Mutating a minibinder against a putative pyridoxamine 5'-phosphate oxidase domain

Target, a pyridoxamine 5'-phosphate oxidase putative domain-containing protein from Citrifermentans: MATAIPGDLIELLNDPAATKVLATVDEDGVPHLAVKQSLYVDVAGRLVYTELLESSRSNRNLVRSIWFGKSVSVIVSGAGGRSFQVKGKPVKTHISGPLFRKHYLEIRSLLGDVDVAAVWIIEPQEVIDGSYAARSAEERAKFPFFDHLDRLVKPAATAA

Starting minibinder, 65 residues: MKYSDEEILDIIKNKEKLLNLYDFDHDPTSEEMINLMLDQLEQLGVDPRKYEKELRKVYYEEEEQ

This is the structural model for those sequences.
């Protein structure tokens, strides 16, 4: 099920100081994390990522994910405790054609004689606001008994 | 072996699905699709040579003897 990416996440993705991490899972169920600063949102609301190395674990895991319909996840974090997780699925890989050529030429203009393995399209399926403010507000609203354990922790007191 | 032969064959035989997953600016030739699938099998950690004959059957619609 596709979902919309909210405007404040789009703003964060456009911030060059934001950290963007792609999480993929290999054939043994082991997670792999890598910083992917090329991640952006296209006009259709999908995540786009340009991979330079066919041998990267992320790329190999994405091939597995697109073949077998497996999910991936992206964390985007920035200043002020802003954090979002996008869960989604790769739905298209561009290895030729206009979008591939556009990114191929852009990468070469910026970095010189480098190759491009693929341009991945990830359809977002769930967006989670991971900021402490959002998570704590949700906890207070949904789980009133969790605060109960905090009341059991008291400072050490000197007996009179 | 991380994948069964059945899992791999189910994917590589589904030409319509594969054409929807990969973007070409032209109608790809059979040889282009075969080479792509050999590359993607290597990405999966699967020996591409194990499936090359089946790939040729799928894209050339011939039974080899």
């Amino acid at each position: 099920m596709a979902t919309a990416i909210p405007g404040d996440l789009i703003e964060l993705l456009n911030d060059p100081a934001a950290t963007k991490v792609l999480a993929t899972v290999d054939e043994d169920g082991v997670p792999h994390l890598a910083v992917k600063q090329s991640l952006y949102v296209d006009v259709a609301g999908r995540l786009v990522y340009t991979e330079l190395l066919e041998s990267s674990r992320s790329n190999r895991n994405l091939v597995r994910s697109i073949w077998f319909g497996k999910s991936v996840s992206v964390i985007v974090s920035g200043a002020g405790g802003r954090s979002f997780q996008v869960k989604g699925k790769p739905v298209k890989t561009h290895i030729s054609g206009p979008l591939f050529r556009k990114h191929y030429l852009e990468i070469r203009s910026l970095l010189g004689d480098v190759d491009v393995a693929a341009v991945w399209i990830i359809e977002p399926q769930e967006v989670i606001d991971g900021s402490y403010a959002a998570r704590s507000a949700e906890e207070r609203a949904k789980f009133p008994f969790f605060d109960h354990l905090d009341r059991l922790v008291k400072p050490a007191a000197t007996a009179a | 072996m991380k994948y069964s032969d059945e899992e791999i064959l189910d994917i590589i035989k589904n030409k319509e699905k594969l054409l929807n997953l990969y973007d070409f600016d032209h109608d790809p030739t059979s040889e282009e699709m075969i080479n792509l699938m050999l590359d993607q099998l290597e990405q999966l950690g699967v020996d591409p040579r194990k499936y090359e004959k089946e790939l040729r059957k799928v894209y050339y619609e011939e039974e080899e003897q």

The site on the target includes a helical stretch bearing Arg60, Val63, Arg64, Ile66, Trp67 and Phe68, a strand running through Lys92, Thr93 and His94, and loop residues such as Glu27, Glu54 and Ile95. The binder faces it with three helices and their adjoining loops. All structures and binding effects here are model predictions, and experiments might show something different.

Each mutant is made from the current lead, the best design so far, and compared with it. Mutations are always in the binder.

Q: What does p.Gln43Leu do in the binder's third helix?

A: Predicted binding is improved. Gln43 hydrogen-bonds to target Asn59 and to the backbone of Glu54. Leucine gives up those bonds but still lies against target Glu54 and Val63, and the main-chain bond to Arg60 survives. Elsewhere, binder Lys17 gains contact with target Ile66, while binder Leu36 loses target Ile95. A nonpolar side chain may suit this spot because it is cheaper to remove from water than an amide. This mutant becomes the current lead.

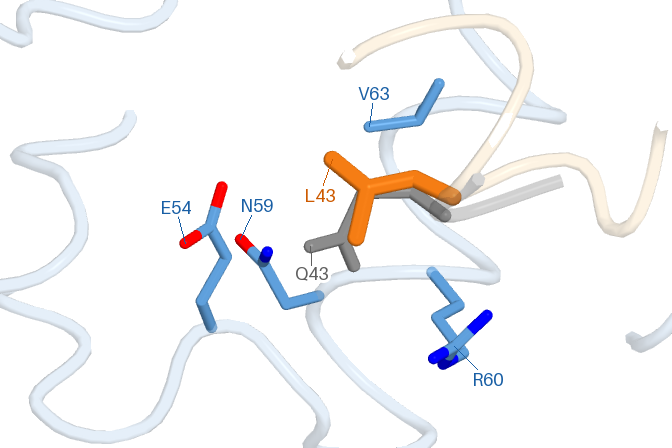
The p.Gln43Leu site with target Glu54, Asn59, Arg60 and Val63, showing the old side chain in gray, the new one in orange and target residues in blue. These views use one predicted model apiece and draw its polar contacts as dashes; some don't hold up in repeat predictions, and the text doesn't count them.

Q: How does p.Leu21Gln, in the second helix, compare?

A: Predicted binding is essentially unchanged, so the lead stays. Leu21 rests on target Ile66, Lys92 and Thr93 and pairs its backbone with that of Thr93. Glutamine keeps the pairing, loses Lys92 and adds a hydrogen bond to Thr93. The polar gain may simply offset the lost packing.

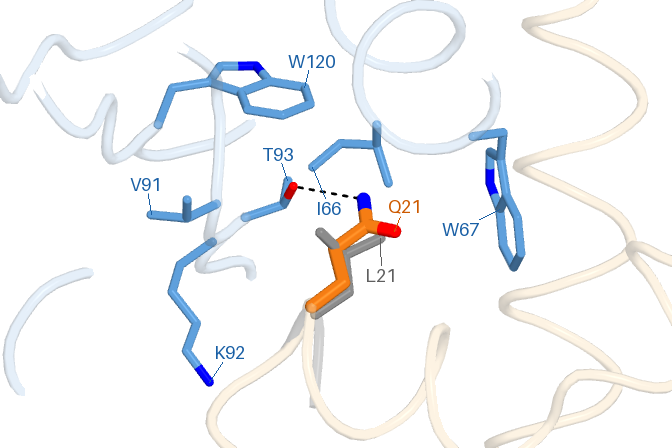
The p.Leu21Gln mutation near target Ile66, Trp67, Val91, Lys92 and Thr93.

Q: What follows from p.Tyr22Arg, in the loop after that helix?

A: This mutant is a poorer predicted binder and is set aside. Tyr22 covers target Thr93 and Ile95, whereas arginine reaches only Ile95. Binder Lys2 and Lys17 also lose some of their target contacts. A flat ring probably covers this largely nonpolar patch better than a flexible, charged chain that finds no acidic partner.

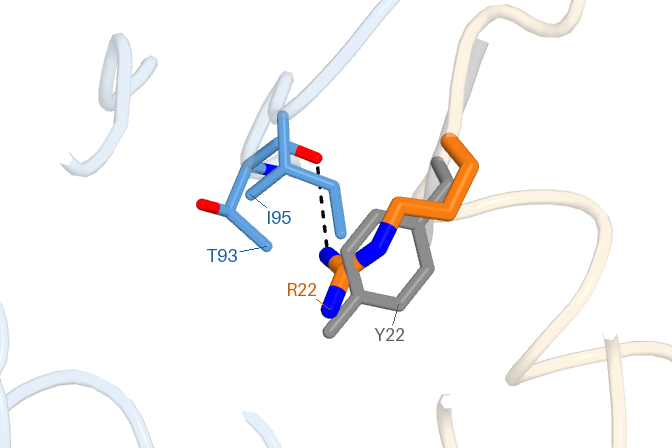
The p.Tyr22Arg mutation beside target Thr93 and Ile95.

Q: What happens with p.Ile11Tyr in the first helix?

A: Predicted binding is much weaker. Ile11 sits against both target Trp67 and Phe68, but tyrosine retains only Trp67. Binder Glu7 also loses Phe68, and binder Lys17 loses its hold on target Ile66. New contacts from binder Ile12, Asp23 and Leu36 do not make up for this. The long, rigid ring seems to fit the aromatic pair badly and to unsettle its neighbours, and Ile11 is kept.

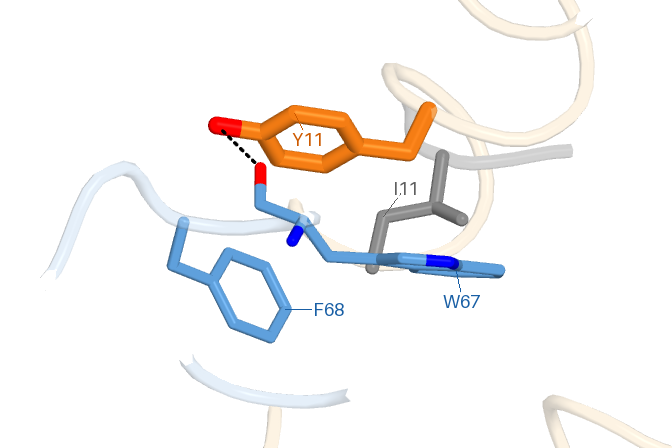
The p.Ile11Tyr mutation next to target Trp67 and Phe68.

Q: What is the effect of p.Leu21Ala?

A: Predicted binding stays about the same, and the lead is retained. Alanine no longer packs against target Lys92 or Thr93, yet it still touches Ile66 and keeps the backbone pairing with Thr93. Since most of the side chain can go at little predicted cost, the main chain may be what matters here.

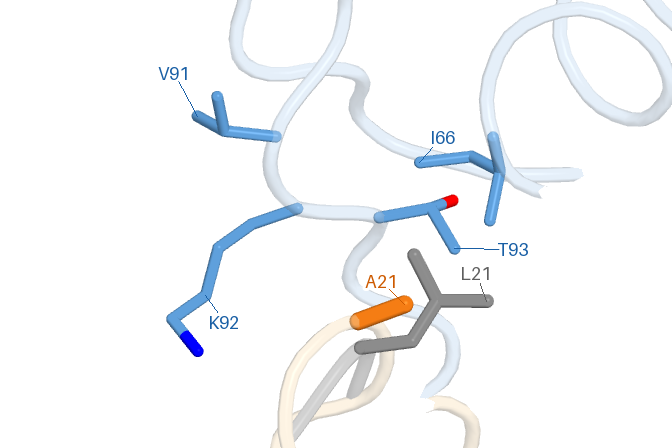
The p.Leu21Ala mutation with target Ile66, Val91, Lys92 and Thr93.

Q: How does p.Leu44Met fare in the third helix?

A: It makes little difference to predicted binding and is not adopted. Leu44 lies against target Val63 and Arg64, and methionine keeps both while extending to Trp67. Elsewhere, binder Tyr3 and Gln40 gain contacts, while Lys2 and Lys17 lose some. Methionine is nonpolar and close to leucine in volume, which likely lets it fill the same space.

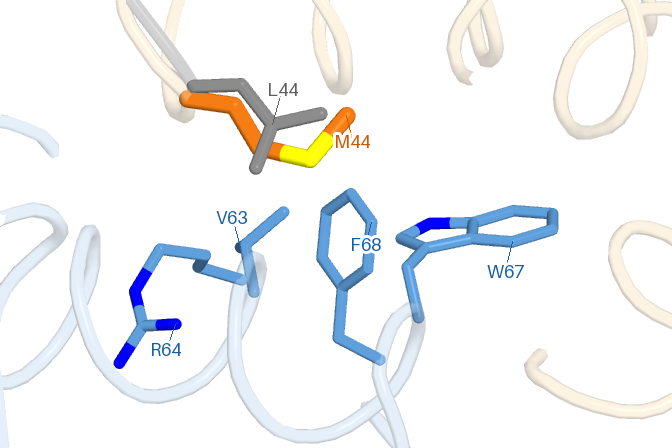
The p.Leu44Met mutation among target Val63, Arg64, Trp67 and Phe68.

Q: What does p.Leu18Ile do in the second helix?

A: It is predicted to impair binding, so Leu18 stays. Both isomers contact target Trp67, and binder Asn14 even gains a contact with that ring, so the contacts do not explain the result. Isoleucine branches closer to the backbone, which might suit the helix or the face of the tryptophan less well.

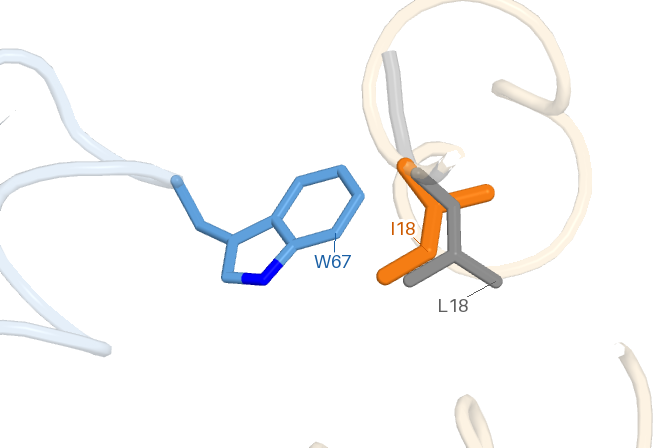
The p.Leu18Ile mutation beside target Trp67.

Q: What comes of p.Leu44Tyr?

A: This is a far poorer predicted binder, and it is dropped. Leucine nestles against target Val63 and Arg64, but with tyrosine the complex cannot be modelled with confidence, so there are no reliable new contacts to describe. One plausible reading is that a space that accepts flexible methionine cannot take a bulky, rigid ring.

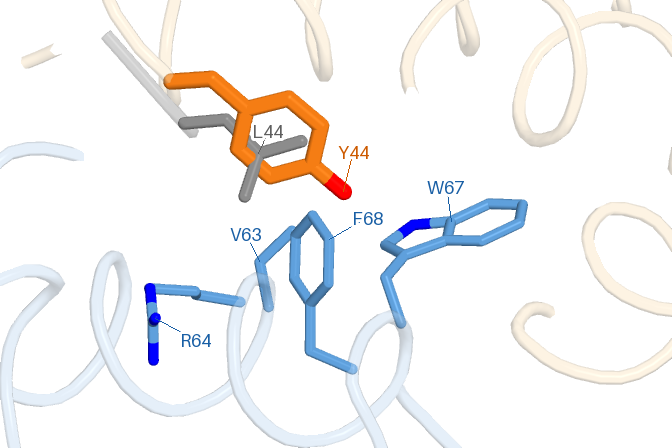
The p.Leu44Tyr mutation with target Val63, Arg64, Trp67 and Phe68.

Q: What about p.Asp23Ser + p.Gln40Tyr, in the central loop and third helix?

A: Predicted binding is reduced, and neither mutation is kept. Like Asp23, serine contacts target His94, and it adds hydrogen bonds with His94, Thr93 and Ser96. Tyr40 trades the glutamine's hydrogen bond to target Trp67 for one to the Val63 backbone, and leans on both residues. Meanwhile, binder Lys17 loses target Ile66 and binder Glu7 loses target Phe68. Local gains may come at the expense of fit elsewhere, but the effects of the two mutations cannot be separated.

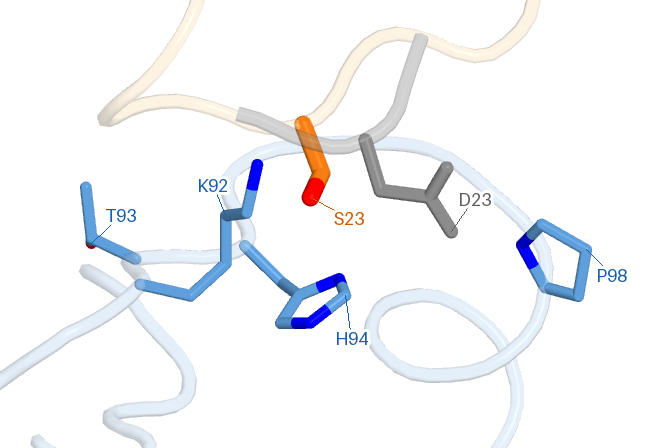
The p.Asp23Ser mutation near target Lys92, Thr93, His94 and Pro98.

Q: How does p.Leu44Ser turn out?

A: Predicted binding is weaker, and the lead is unaltered. Serine touches target Trp67 and makes a main-chain hydrogen bond to Arg64, but leucine's packing against Val63 and Arg64 is gone. Binder Lys17 also loses its packing on target Ile66 and Trp67. Taken with methionine and tyrosine, this suggests that position 44 needs a medium-sized nonpolar side chain.

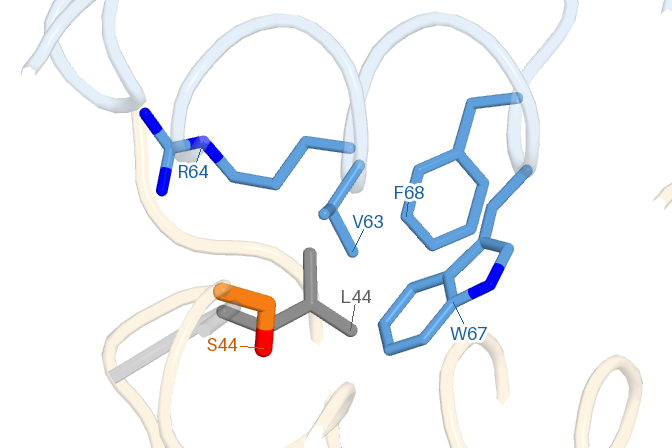
The p.Leu44Ser mutation facing target Val63, Arg64, Trp67 and Phe68.

Q: What is the result of p.Lys17Leu in the second helix?

A: The mutation is predicted to diminish binding and is left behind. Lys17 lays its hydrocarbon stem on target Ile66 and Trp67 and hydrogen-bonds to the Ile66 backbone. Leucine preserves the packing but has no amino group to make that bond, which is a likely reason for the loss. The salt bridge from binder Lys2 to target Asp28 also disappears.

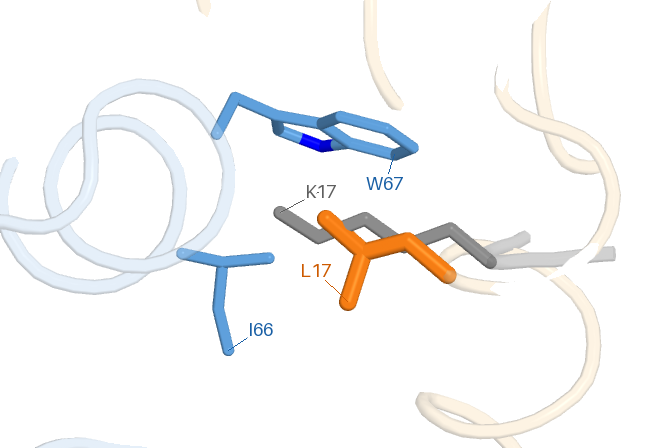
The p.Lys17Leu mutation beside target Ile66 and Trp67.

Q: What does p.Lys2Ile do at the binder's N-terminus?

A: Predicted binding is little changed, so Lys2 remains. The lysine touches target Glu27 and forms a salt bridge with Asp28, while isoleucine makes no lasting contact with the target. A charge pair at a chain end probably contributes little, since water competes well for both partners.

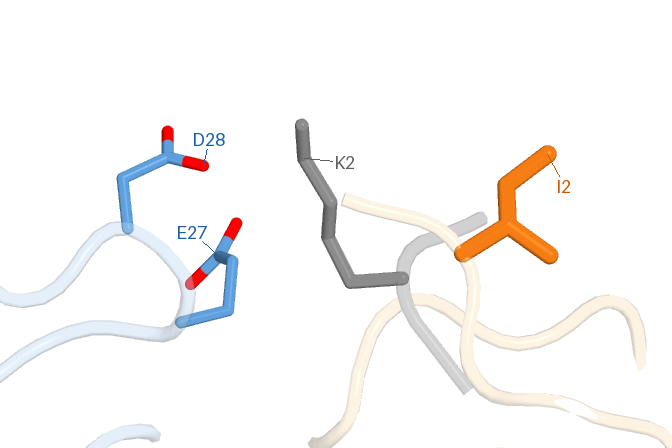
The p.Lys2Ile mutation near target Glu27 and Asp28.

Q: How does p.Leu21Phe behave?

A: Predicted binding is about level with the lead, which stays in place. The ring keeps leucine's contacts with target Ile66 and Lys92 and exchanges packing on Thr93 for Val91. The backbone pairing with Thr93 persists, as it does with glutamine and alanine, which may explain why such different side chains are tolerated.

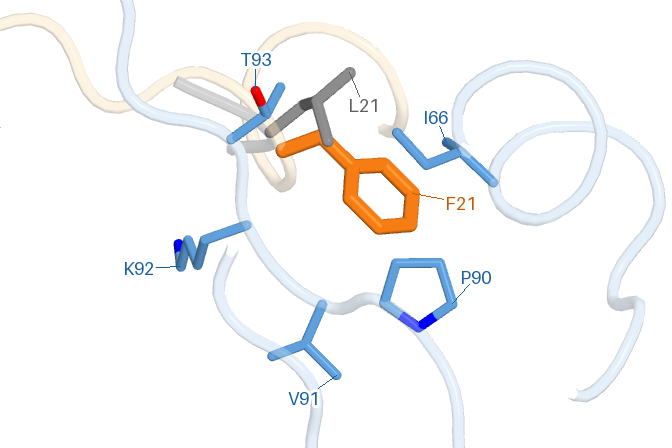
The p.Leu21Phe mutation with target Ile66, Pro90, Val91, Lys92 and Thr93.

Q: What happens with p.Lys17Glu + p.Asp25Ala, in the second helix and central loop?

A: The pair gives a poorer predicted binder and is not carried forward. Glu17 still touches target Trp67 but loses both the packing and the hydrogen bond at Ile66. Asp25 has no persistent target contact, and alanine only grazes target Ser96. A carboxylate cannot donate a hydrogen bond to a backbone carbonyl, so position 17 is the likelier cause, although neither mutation is tested alone.

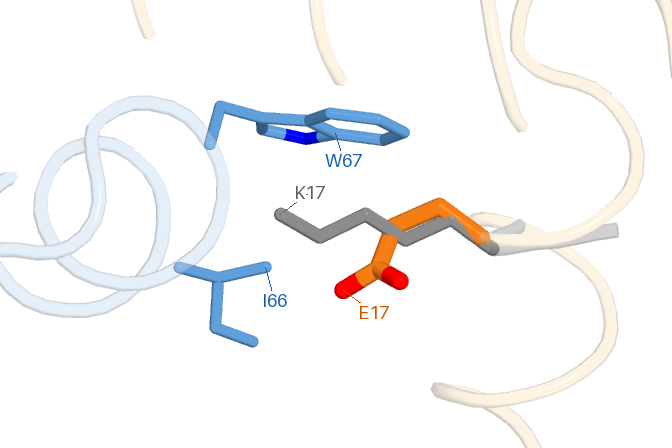
The p.Lys17Glu mutation next to target Ile66 and Trp67.

Q: What does p.Gln40His do in the third helix?

A: Predicted binding is stronger. Histidine keeps the glutamine's hydrogen bond to target Trp67 and also settles against Val63, although binder Leu43 loses its own Val63 contact. The compact ring may help by offering a polar nitrogen and a flat packing surface in one side chain. This mutant, which also carries Leu43, is now the current lead.

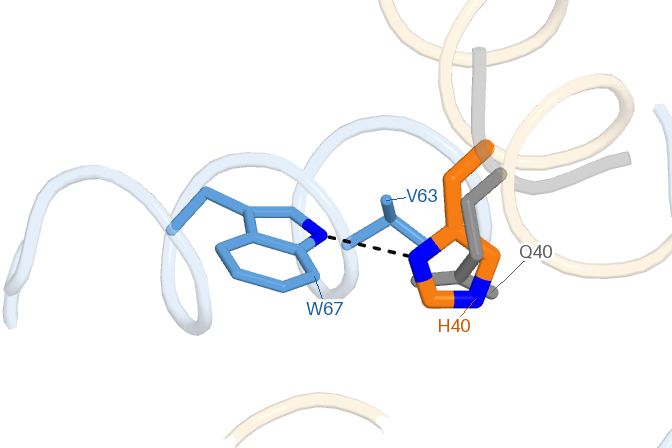
The p.Gln40His mutation with target Val63 and Trp67.

Q: What is the effect of p.Met33Ala + p.Asp39Arg, both in the third helix?

A: Together they are predicted to boost binding. Asp39 sits close to target Glu54, an acid facing an acid. Arginine forms a salt bridge there instead, lies along target Ile95 and hydrogen-bonds to the Ala117 backbone. Neither methionine nor alanine at position 33 holds a steady target contact. Binder Leu43 regains target Val63, while binder Leu21 and Asp23 lose some packing on the target strand. The charge reversal is the natural explanation, but it is not tested separately. Both mutations enter the current lead.

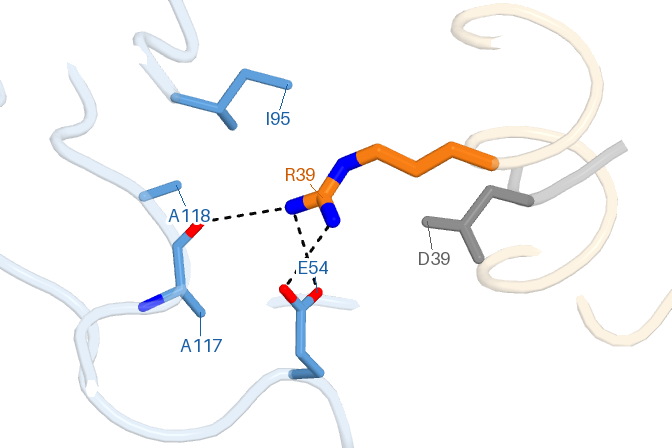
The p.Asp39Arg mutation among target Glu54, Ile95, Ala117 and Ala118.

Q: How does p.Asn20Ala, in the second helix, compare?

A: Predicted binding is much the same, and the lead keeps Asn20. This residue hydrogen-bonds to target Lys92 through its backbone, which alanine can do too. The amide side chain appears to add little.

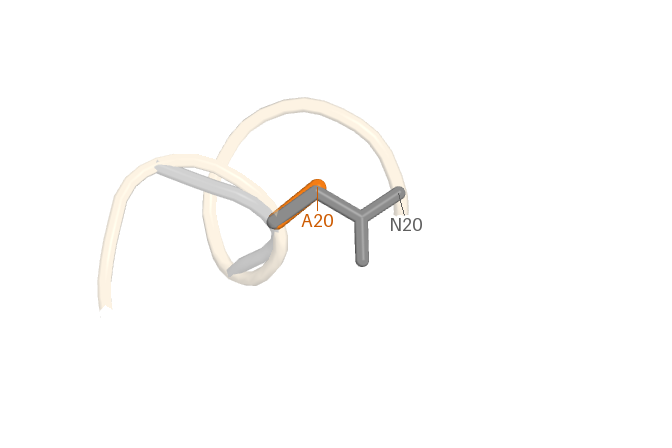
The p.Asn20Ala mutation, with no target residue near enough to be drawn.

Q: What follows from p.Lys17Leu + p.Leu18Met in the second helix?

A: Predicted binding is greatly reduced, and the pair is rejected. In the lead, Lys17 engages target Ile66 and Trp67, and Leu18 also rests on Trp67. Neither replacement stays in contact with the target. Binder Ile12, His40 and Leu41 gain packing on Trp67 without making good the loss. The earlier p.Lys17Leu mutant loses less, so methionine may add to the damage, though that comparison involves a different lead.

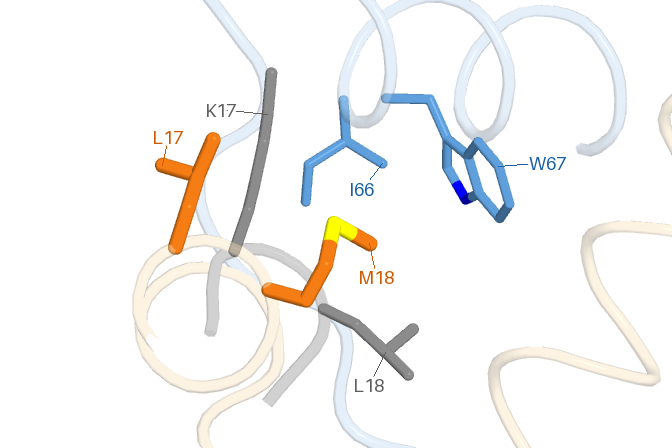
The p.Lys17Leu + p.Leu18Met mutations beside target Ile66 and Trp67.

The best design overall carries p.Met33Ala + p.Asp39Arg + p.Gln40His + p.Leu43Leu's surroundings unchanged except for p.Gln43Leu itself, four substitutions in the third helix. It is a far better predicted binder than the starting design, and its interface is modelled with confidence.

Final sequence: MKYSDEEILDIIKNKEKLLNLYDFDHDPTSEEAINLMLRHLELLGVDPRKYEKELRKVYYEEEEQ

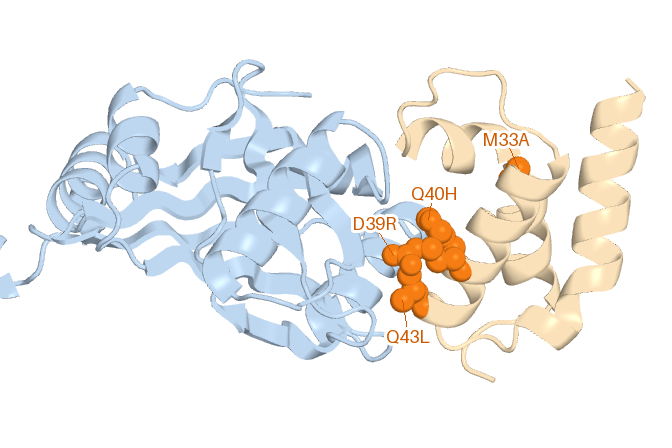
The whole final complex, with the target in pale blue, the binder in pale orange and the side chains that differ from the start as orange spheres.

For this target, the predictions favor close, well-sized packing around its Val63, Ile66, Trp67 and Phe68. On the binder, that means isoleucine at 11, leucine at 18 and 43, and leucine or methionine at 44. They also favor side chains that both pack and hydrogen-bond: lysine at 17 for target Ile66, and histidine at 40 for target Val63 and Trp67. Tyrosine at 22 suits target Thr93 and Ile95. Arginine at 39 complements target Glu54, although its support comes only in combination with alanine at 33.

Binder positions 20 and 21 seem to work mainly through their backbones and accept the side chains tried, while the charge at position 2 appears dispensable. The predictions argue against tyrosine at 11 or 44, serine at 44, arginine at 22, isoleucine at 18, and replacements at 17 that give up the hydrogen bond to the target's Ile66 backbone.